Side-chain recognition between a nanobody and spore protein N

The surface covered by this nanobody lies along two helical stretches of small, acid-soluble spore protein N from Fictibacillus and takes in a short loop. It mixes hydrophobic side chains with glutamates and glutamines. The structures and binding outcomes described here were all computed, not measured.

Target sequence: MPYHKDKQQAFQAAQQGYEQAIQSSSMLEAGGEEYGSRLKSFNQQKEEALMQIENAMETASEHQRVELDKLKAELLAIESQHPQM

Starting nanobody sequence: QVQLVESGGALVQPGGSLRLSCAASGFTSTPILLRWYRQAPGKEREWVAGMTYRFGTKSYEDSVKGRFTISRDDARNTVYLQMNSLKPEDTAVYYCNVISPGNYWGQGTQVTVSS

The predicted pose of the binder on its target:
């Protein structure tokens, strides 16, 4: 079957997961009353985004792989900005 | 040598509009996240709006949705916050923030909404 719909869906899911995780980091305020629960939510969204990136890597073209590597690097950079308790 | 300089803060009447600017210079890496925060006297700093650089997806704190818009002009290295239908509770110092990957803040610009 020459159809590759799940390949396109996997790449789009990785992009959407990246966006969701990156944006969720904005509500993290060290010392805030809800920091712990917001950190847990961010870590969950980040882990989901990383899994979606790895899934997309399985069928990614060379150009898509470069883009996915950048998304992964940016997620890890955002994670490093926030204390894990 | 990275610098973020906010401007555009002013005194306005309720229902008025303002556009804040954040001029960026000295960055050597592509930004990841562009954000606006605000802090009223005696309160914690709170997130207001954000935009991912790569895909340009915008997000807003619930109390400003539909009234505030984040945007950018890459040619001028400037991030904007358009504020419409201003309310007294929007009174605060507004801060620009950029992640790239370091975490950089501007000095703030005062917005006062009063009769």
């Amino acid at each position: 079957m020459p159809y590759h719909k799940d390949k396109q869906q996997a790449f789009q899911a990785a992009q959407q997961g990246y966006e969701q995780a990156i944006q969720s980091s904005s509500m993290l305020e060290a010392g805030g009353e809800e920091y712990g629960s917001r950190l847990k939510s961010f870590n969950q969204q980040k882990e989901e985004a990383l899994m979606q990136i790895e899934n997309a890597m399985e069928t990614a073209s060379e150009h898509q792989r470069v883009e996915l590597d950048k998304l992964k690097a940016e997620l890890l950079a955002i994670e490093s900005q926030h204390p894990q308790m | 040598q990275v610098q973020l300089v906010e401007s555009g803060g002013a005194l306005v009447q309720p229902g008025g509009s303002l556009r804040l600017s954040c001029a960026a210079s000295g960055f050597t890496s592509t930004p990841i996240l562009l954000r606006w925060y605000r802090q009223a006297p005696g309160k914690e700093r709170e997130w207001v709006a954000g935009m991912t650089y790569r895909f340009g997806t915008k997000s807003y704190e619930d109390s400003v949705k539909g009234r505030f818009t984040i945007s950018r002009d890459d040619a001028r290295n400037t991030v904007y916050l358009q504020m419409n239908s201003l309310k007294p509770e929007d009174t605060a110092v507004y801060y620009c923030n950029v992640i790239s990957p370091g975490n950089y803040w501007g000095q703030g610009t005062q917005v006062t909404v009063s009769s």

In the starting model, the binder's CDR2 loop lay over target Tyr18, Glu19 and Gln23. CDR1 met target Ile22 and Ser26, CDR3 reached target Ile78 and Gln81, and framework residues touched target Ser26 and Glu29. Each variant was made from the template, meaning the best design so far. Residues belong to the binder unless marked as the target's.

1. F55Y with P101L, compared with the starting template, was predicted to enhance affinity. In CDR2, Tyr55 kept the ring's packing against target Gln15, Tyr18, Glu19 and Leu71 and added hydrogen bonds to target Gln15 and Glu67. In CDR3, Leu101 retained proline's backbone hydrogen bond to target Gln81. Neither mutation could be credited alone, and both entered the template.

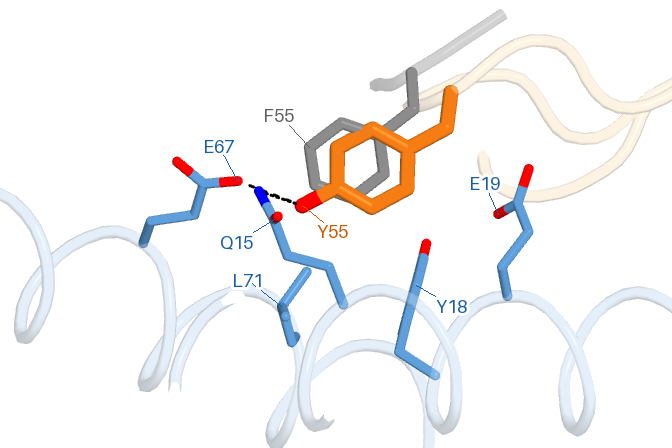
F55Y beside target Gln15, Tyr18 and Glu67, with the old side chain gray, the new one orange and target residues blue. Only one of the repeated predictions is pictured each time, with dashes for its possible hydrogen bonds; the text counts only contacts that most of the models share.

2. The Y55H and S100G variant, built from the new template, was modelled as the weaker binder. His55 hydrogen-bonded to target Glu19 but gave up tyrosine's contacts with target Gln15, Tyr18, Glu67 and Leu71. Position 100 in CDR3 still only grazed target Ala77. The smaller ring may have covered too little surface, although the glycine could also have contributed.

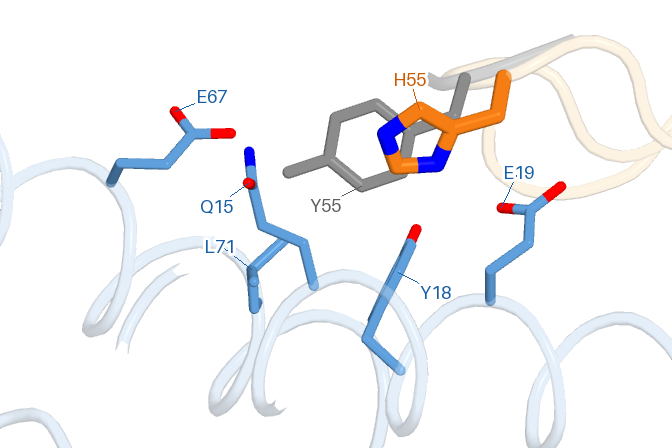
Y55H among target Gln15, Tyr18, Glu19, Glu67 and Leu71.

3. For T52K with I99L, the computed verdict was a greatly impaired binder. Thr52 in CDR2 had hydrogen-bonded to target Glu19 and nestled against target Ile22 and Gln23, while Ile99 in CDR3 had rested on target Ile78. The variant could not be placed reliably, so crowding by the long lysine remained a conjecture.

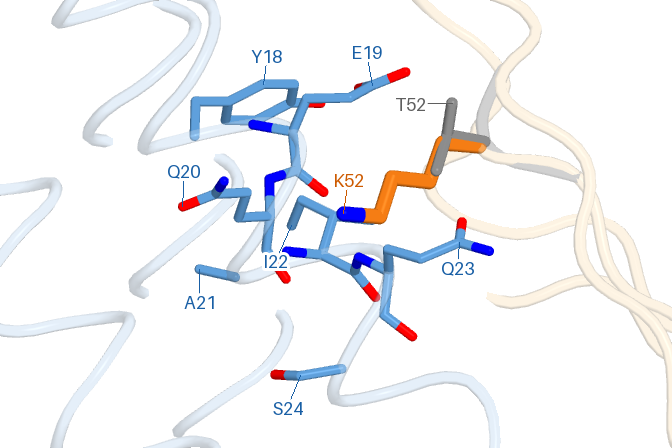
T52K laid onto the template's pose, near target Glu19, Ile22 and Gln23.

4. Once T52N was introduced, the nanobody became a weaker binder in the prediction. Asn52 still touched target Ile22 and found a hydrogen bond to target Tyr18, but lost threonine's contacts with target Glu19 and Gln23. Threonine's compact pairing of hydroxyl and methyl groups probably suited this partly polar site better.

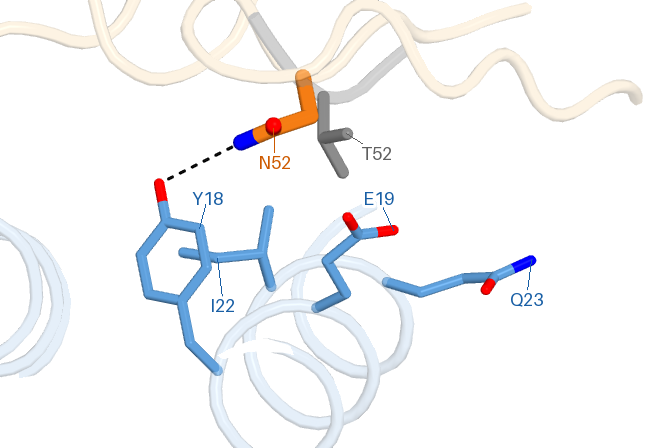
T52N with target Tyr18, Glu19, Ile22 and Gln23.

5. Y55F with T57D was predicted to reduce affinity sharply relative to the template. No trustworthy bound arrangement emerged. Thr57 in CDR2 had hydrogen-bonded to target Glu19, so aspartate there would plausibly have set one negative charge against another.

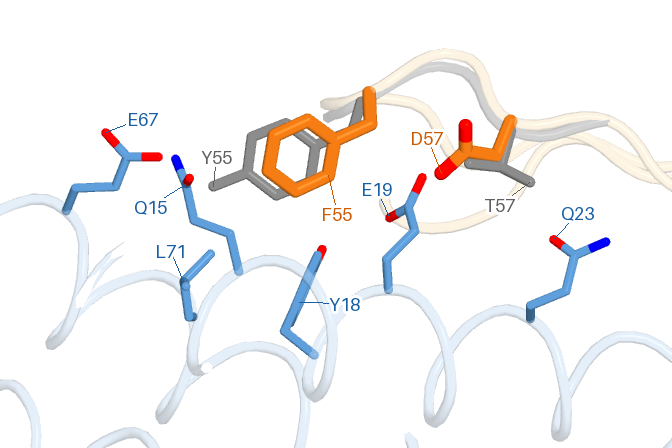
Y55F and T57D superimposed on the template's pose, near target Tyr18, Glu19 and Gln23.

6. The T57H and S100Q variant was expected to be a weaker binder than its template. His57 lay against target Glu19 and Gln23 without threonine's hydrogen bonds to the glutamate, and Gln100, like serine, scarcely reached target Ala77. The lost bonds offered an explanation, but the two effects were not separated.

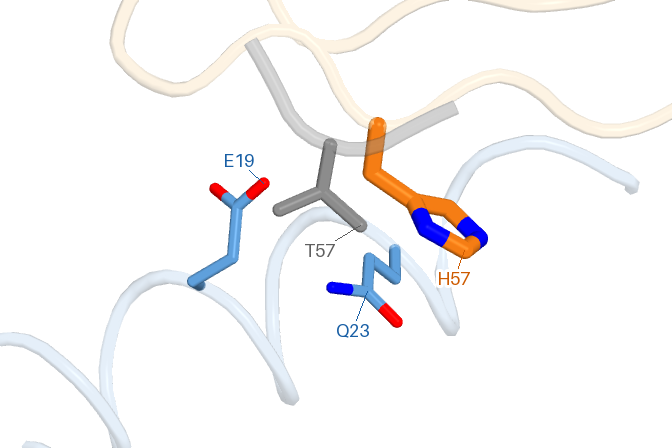
T57H beside target Glu19 and Gln23.

7. For S100K alone, the predicted verdict was an impaired binder. Serine and lysine both made only glancing contact with target Ala77, and the contacts did not explain the loss.

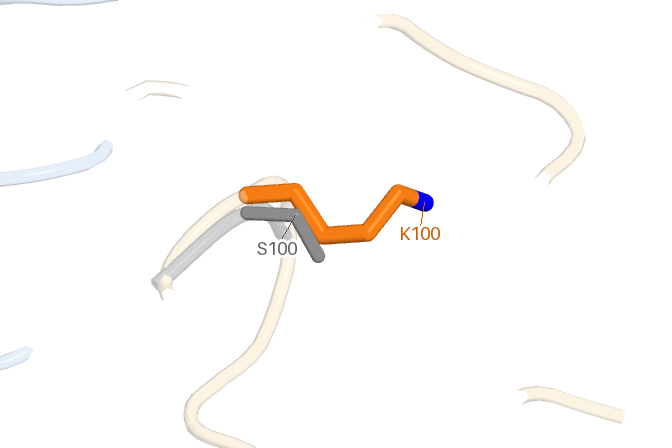
S100K, with no target residue near enough to be drawn.

8. Once Y55T and T57S were introduced, modelled binding became much weaker. Thr55 reached only target Glu19, abandoning the rest of the patch under the ring. Ser57 hydrogen-bonded to target Gln23 in place of target Glu19. Shrinking both side chains probably removed too much of the CDR2 contact surface.

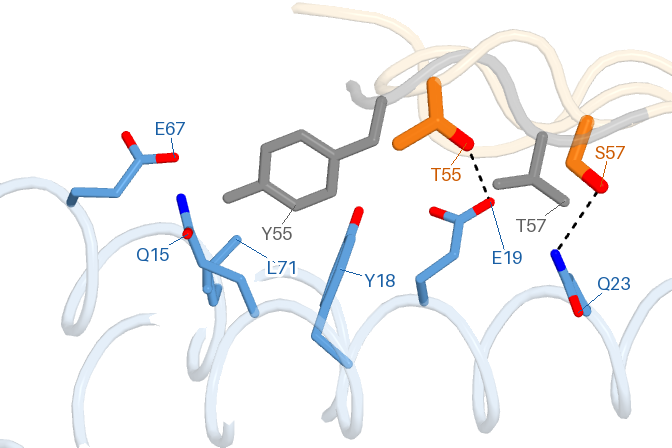
Y55T and T57S with target Tyr18, Glu19, Gln23 and Leu71.

9. I32T with T52I, compared with the template, was predicted to reduce affinity greatly. Ile32 in CDR1 had spanned both helices, touching target Ile22, Glu74 and Ile78. The mutations cut hydrophobic bulk there and removed the hydroxyl at position 52. Either could have mattered, and the variant gave no dependable structure to inspect.

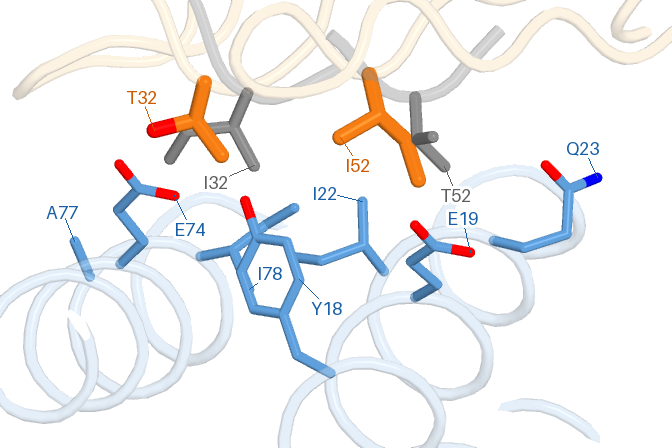
T52I and I32T among target Glu19, Ile22, Glu74 and Ile78.

10. The R35Q variant, built from the template, was computed to be the stronger binder. Arg35 in CDR1 had hydrogen-bonded to the backbone of target Ser26 and Leu28, whereas Gln35 merely brushed that region. Framework Tyr37 gained packing on target Glu29 and Ala30 and a hydrogen bond to the backbone of that glutamate, whose salt bridge with Arg45 was lost. Removing the long arginine may have let the framework settle closer. R35Q was carried forward.

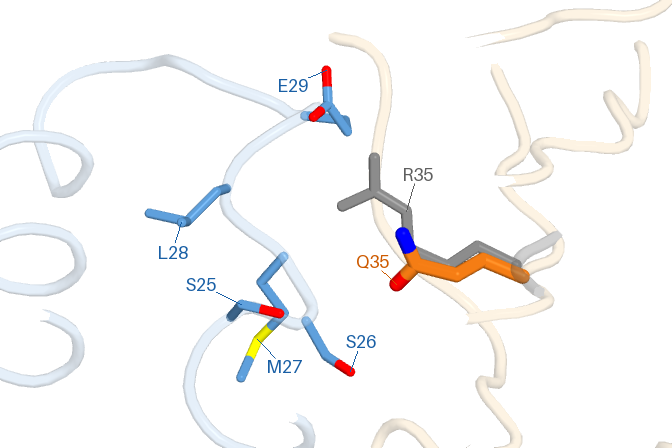
R35Q beside target Ser26, Met27, Leu28 and Glu29.

11. For L33N, the modelled verdict was a roughly equivalent binder. Asn33 in CDR1 kept leucine's packing on target Ile22 and added hydrogen bonds to that residue's backbone and to target Ser26. Tyr55 and Thr57 each lost some hydrogen bonding, perhaps offsetting the gain. The template kept leucine.

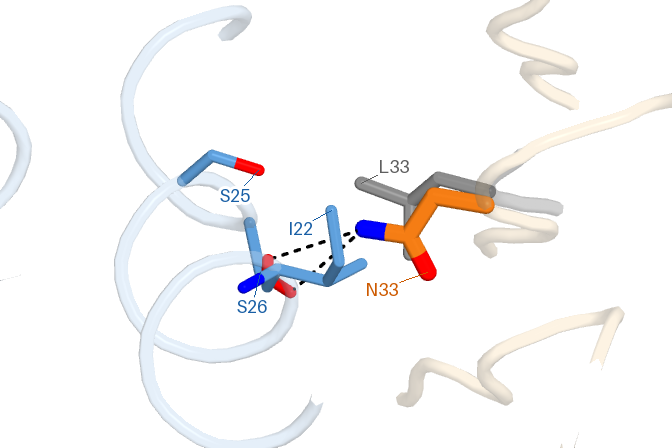
L33N with target Ile22, Ser25 and Ser26.

12. Once R54M and N97R were introduced, the nanobody was expected to bind far more weakly. Met54 in CDR2 preserved packing on target Tyr18, Lys70 and Leu71 but could not replace arginine's salt bridge to target Glu74. In CDR3, position 97 went from skimming target Glu29 to skimming target Ser26 and Leu28, and Tyr37 lost its hold on target Glu29 and Ala30. The damage could have arisen at either site.

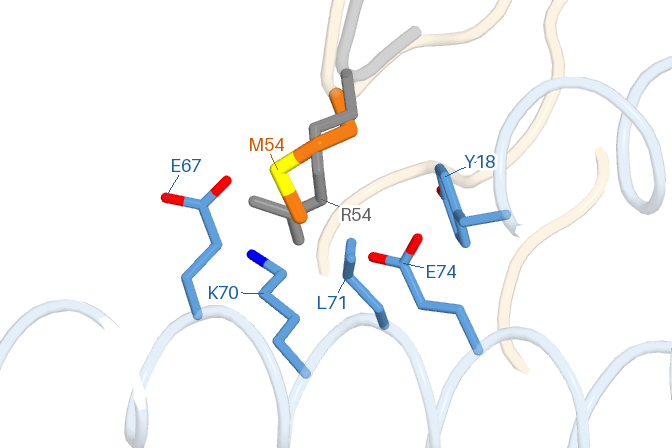
R54M among target Tyr18, Lys70, Leu71 and Glu74.

13. Y55F alone was predicted to leave affinity about the same as the template's. Phe55 stayed against target Gln15, Tyr18 and Glu19 without tyrosine's hydrogen bonds, while Arg54 gained a salt bridge to target Glu67. The ring thus seemed more important than its hydroxyl, which cast suspicion on T57D in variant 5. The template retained tyrosine.

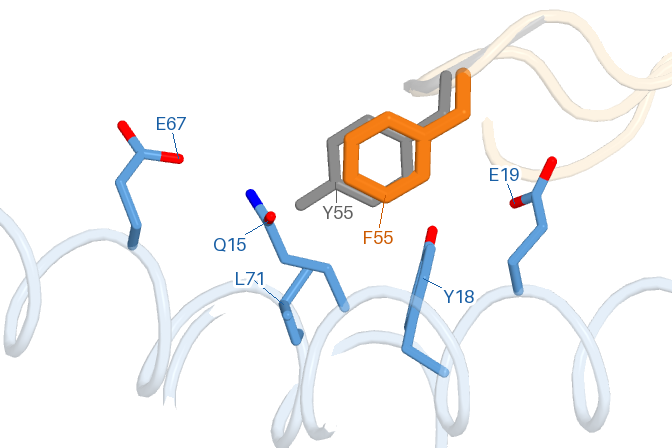
Y55F beside target Gln15, Tyr18, Glu19 and Glu67.

14. The Y55F and T57L variant, made from the same template, was the weaker binder by prediction. Phe55 packed as in the preceding variant. Leu57 kept a backbone hydrogen bond and packing at target Glu19 but lacked threonine's side-chain bond to it. Since Y55F alone had been tolerated, the missing hydroxyl at position 57 was the likely cause.

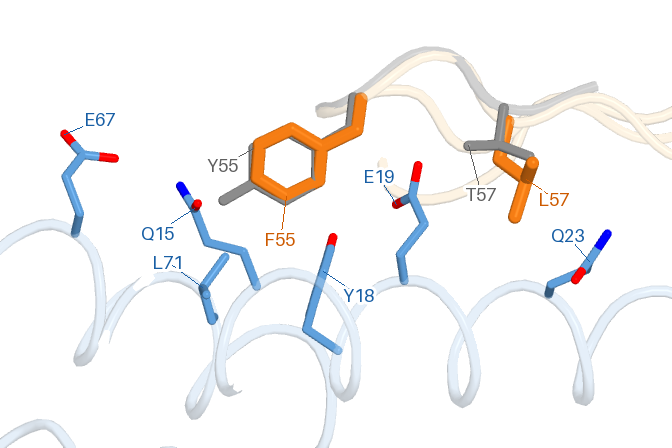
Y55F and T57L with target Tyr18, Glu19 and Gln23.

15. For Y55D with S100T, the computed verdict was a severely impaired binder. Its placement on the target was uncertain. In the template, Ser100 made a backbone hydrogen bond to target Gln81, and Tyr55 contacted target Glu19 and Glu67. Aspartate would have removed the ring and brought negative charge near those acids, though S100T may have shared the blame.

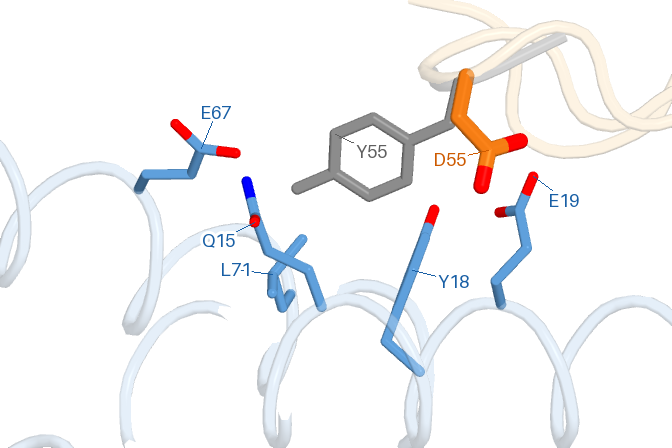
Y55D laid onto the template's pose, near target Tyr18, Glu19 and Glu67.

16. Once N97E and S100L were introduced, predicted binding became far weaker. Leu100 kept the backbone bond to target Gln81, but Glu97 made no lasting contact. Tyr37 and Arg45 lost their hydrogen bonds to the backbone of target Glu29, which Asn97 had lightly touched. Repulsion between the glutamates was one possible cause.

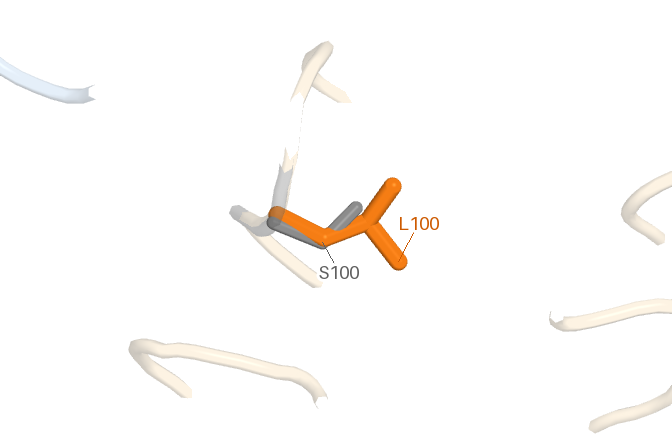
S100L, with no target residue close enough to appear.

17. Q35T, compared with the template, was predicted to roughly preserve affinity. Thr35 only grazed target Ser26, much as glutamine had, and Leu33 gained packing on that serine. This fitted the idea that position 35 benefited from losing arginine more than from any particular new contact. Gln35 remained in the template.

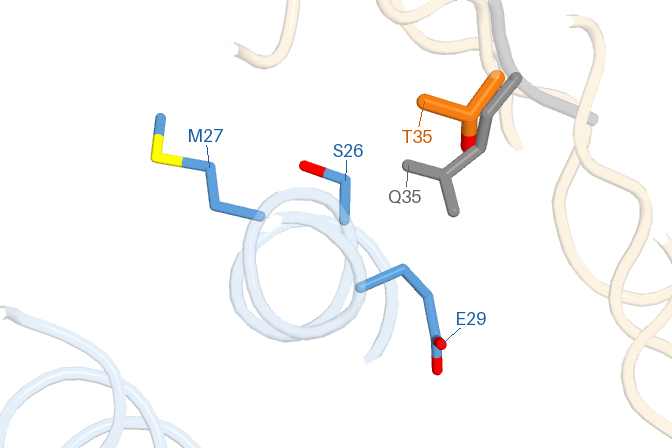
Q35T beside target Ser26, Met27 and Glu29.

18. The I99W variant was modelled as a much weaker binder than its template. Ile99 had rested on target Glu29 in this template, whereas Trp99 lay against target Ile78 and Gln81. Across the interface, Tyr55 lost its hydrogen bond to target Gln15, and Thr57 its packing on target Glu19. The bulky indole may have shifted the whole binder.

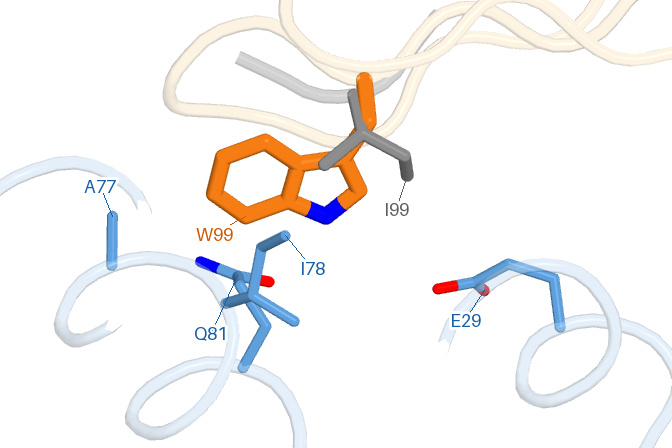
I99W with target Glu29, Ala77, Ile78 and Gln81.

The best design overall was variant 10, carrying R35Q, F55Y and P101L. It was predicted to bind far better than the starting nanobody, and its interface was modelled with confidence.

Final sequence: QVQLVESGGALVQPGGSLRLSCAASGFTSTPILLQWYRQAPGKEREWVAGMTYRYGTKSYEDSVKGRFTISRDDARNTVYLQMNSLKPEDTAVYYCNVISLGNYWGQGTQVTVSS

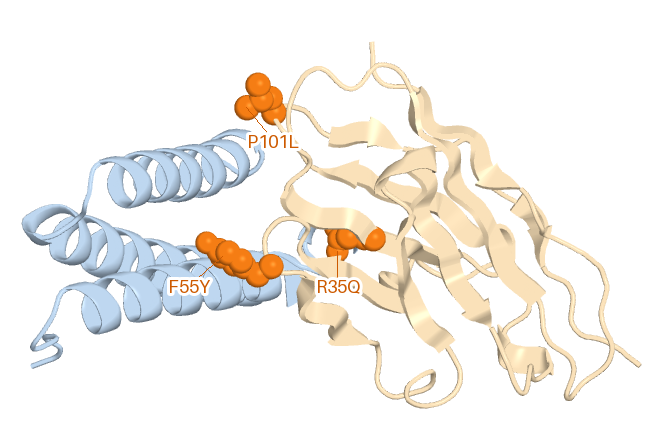
The whole final complex, with the target pale blue, the binder pale orange and the side chains that differ from the start as orange spheres.

The predictions favored a binder anchored through CDR2, with threonines at positions 52 and 57 hydrogen-bonding to target Glu19 and a tyrosine or phenylalanine at 55 covering the patch around target Tyr18. The favored design also paired Arg54 with target Glu74 and set hydrophobic Ile32 across the helices, although neither position was tested alone. Glutamine or threonine was preferred to arginine at 35, apparently leaving Tyr37 free to engage target Glu29 and Ala30, while position 33 accepted leucine or asparagine. In CDR3, the models favored keeping Ile99 and Ser100, with positions 100 and 101 holding target Gln81 through backbone hydrogen bonds. They argued against removing either threonine hydroxyl and against tryptophan at 99 or lysine at 100. Less directly, through paired mutations, they also disfavored small side chains at 55, acidic ones facing the target's glutamates, and charged replacements for Asn97.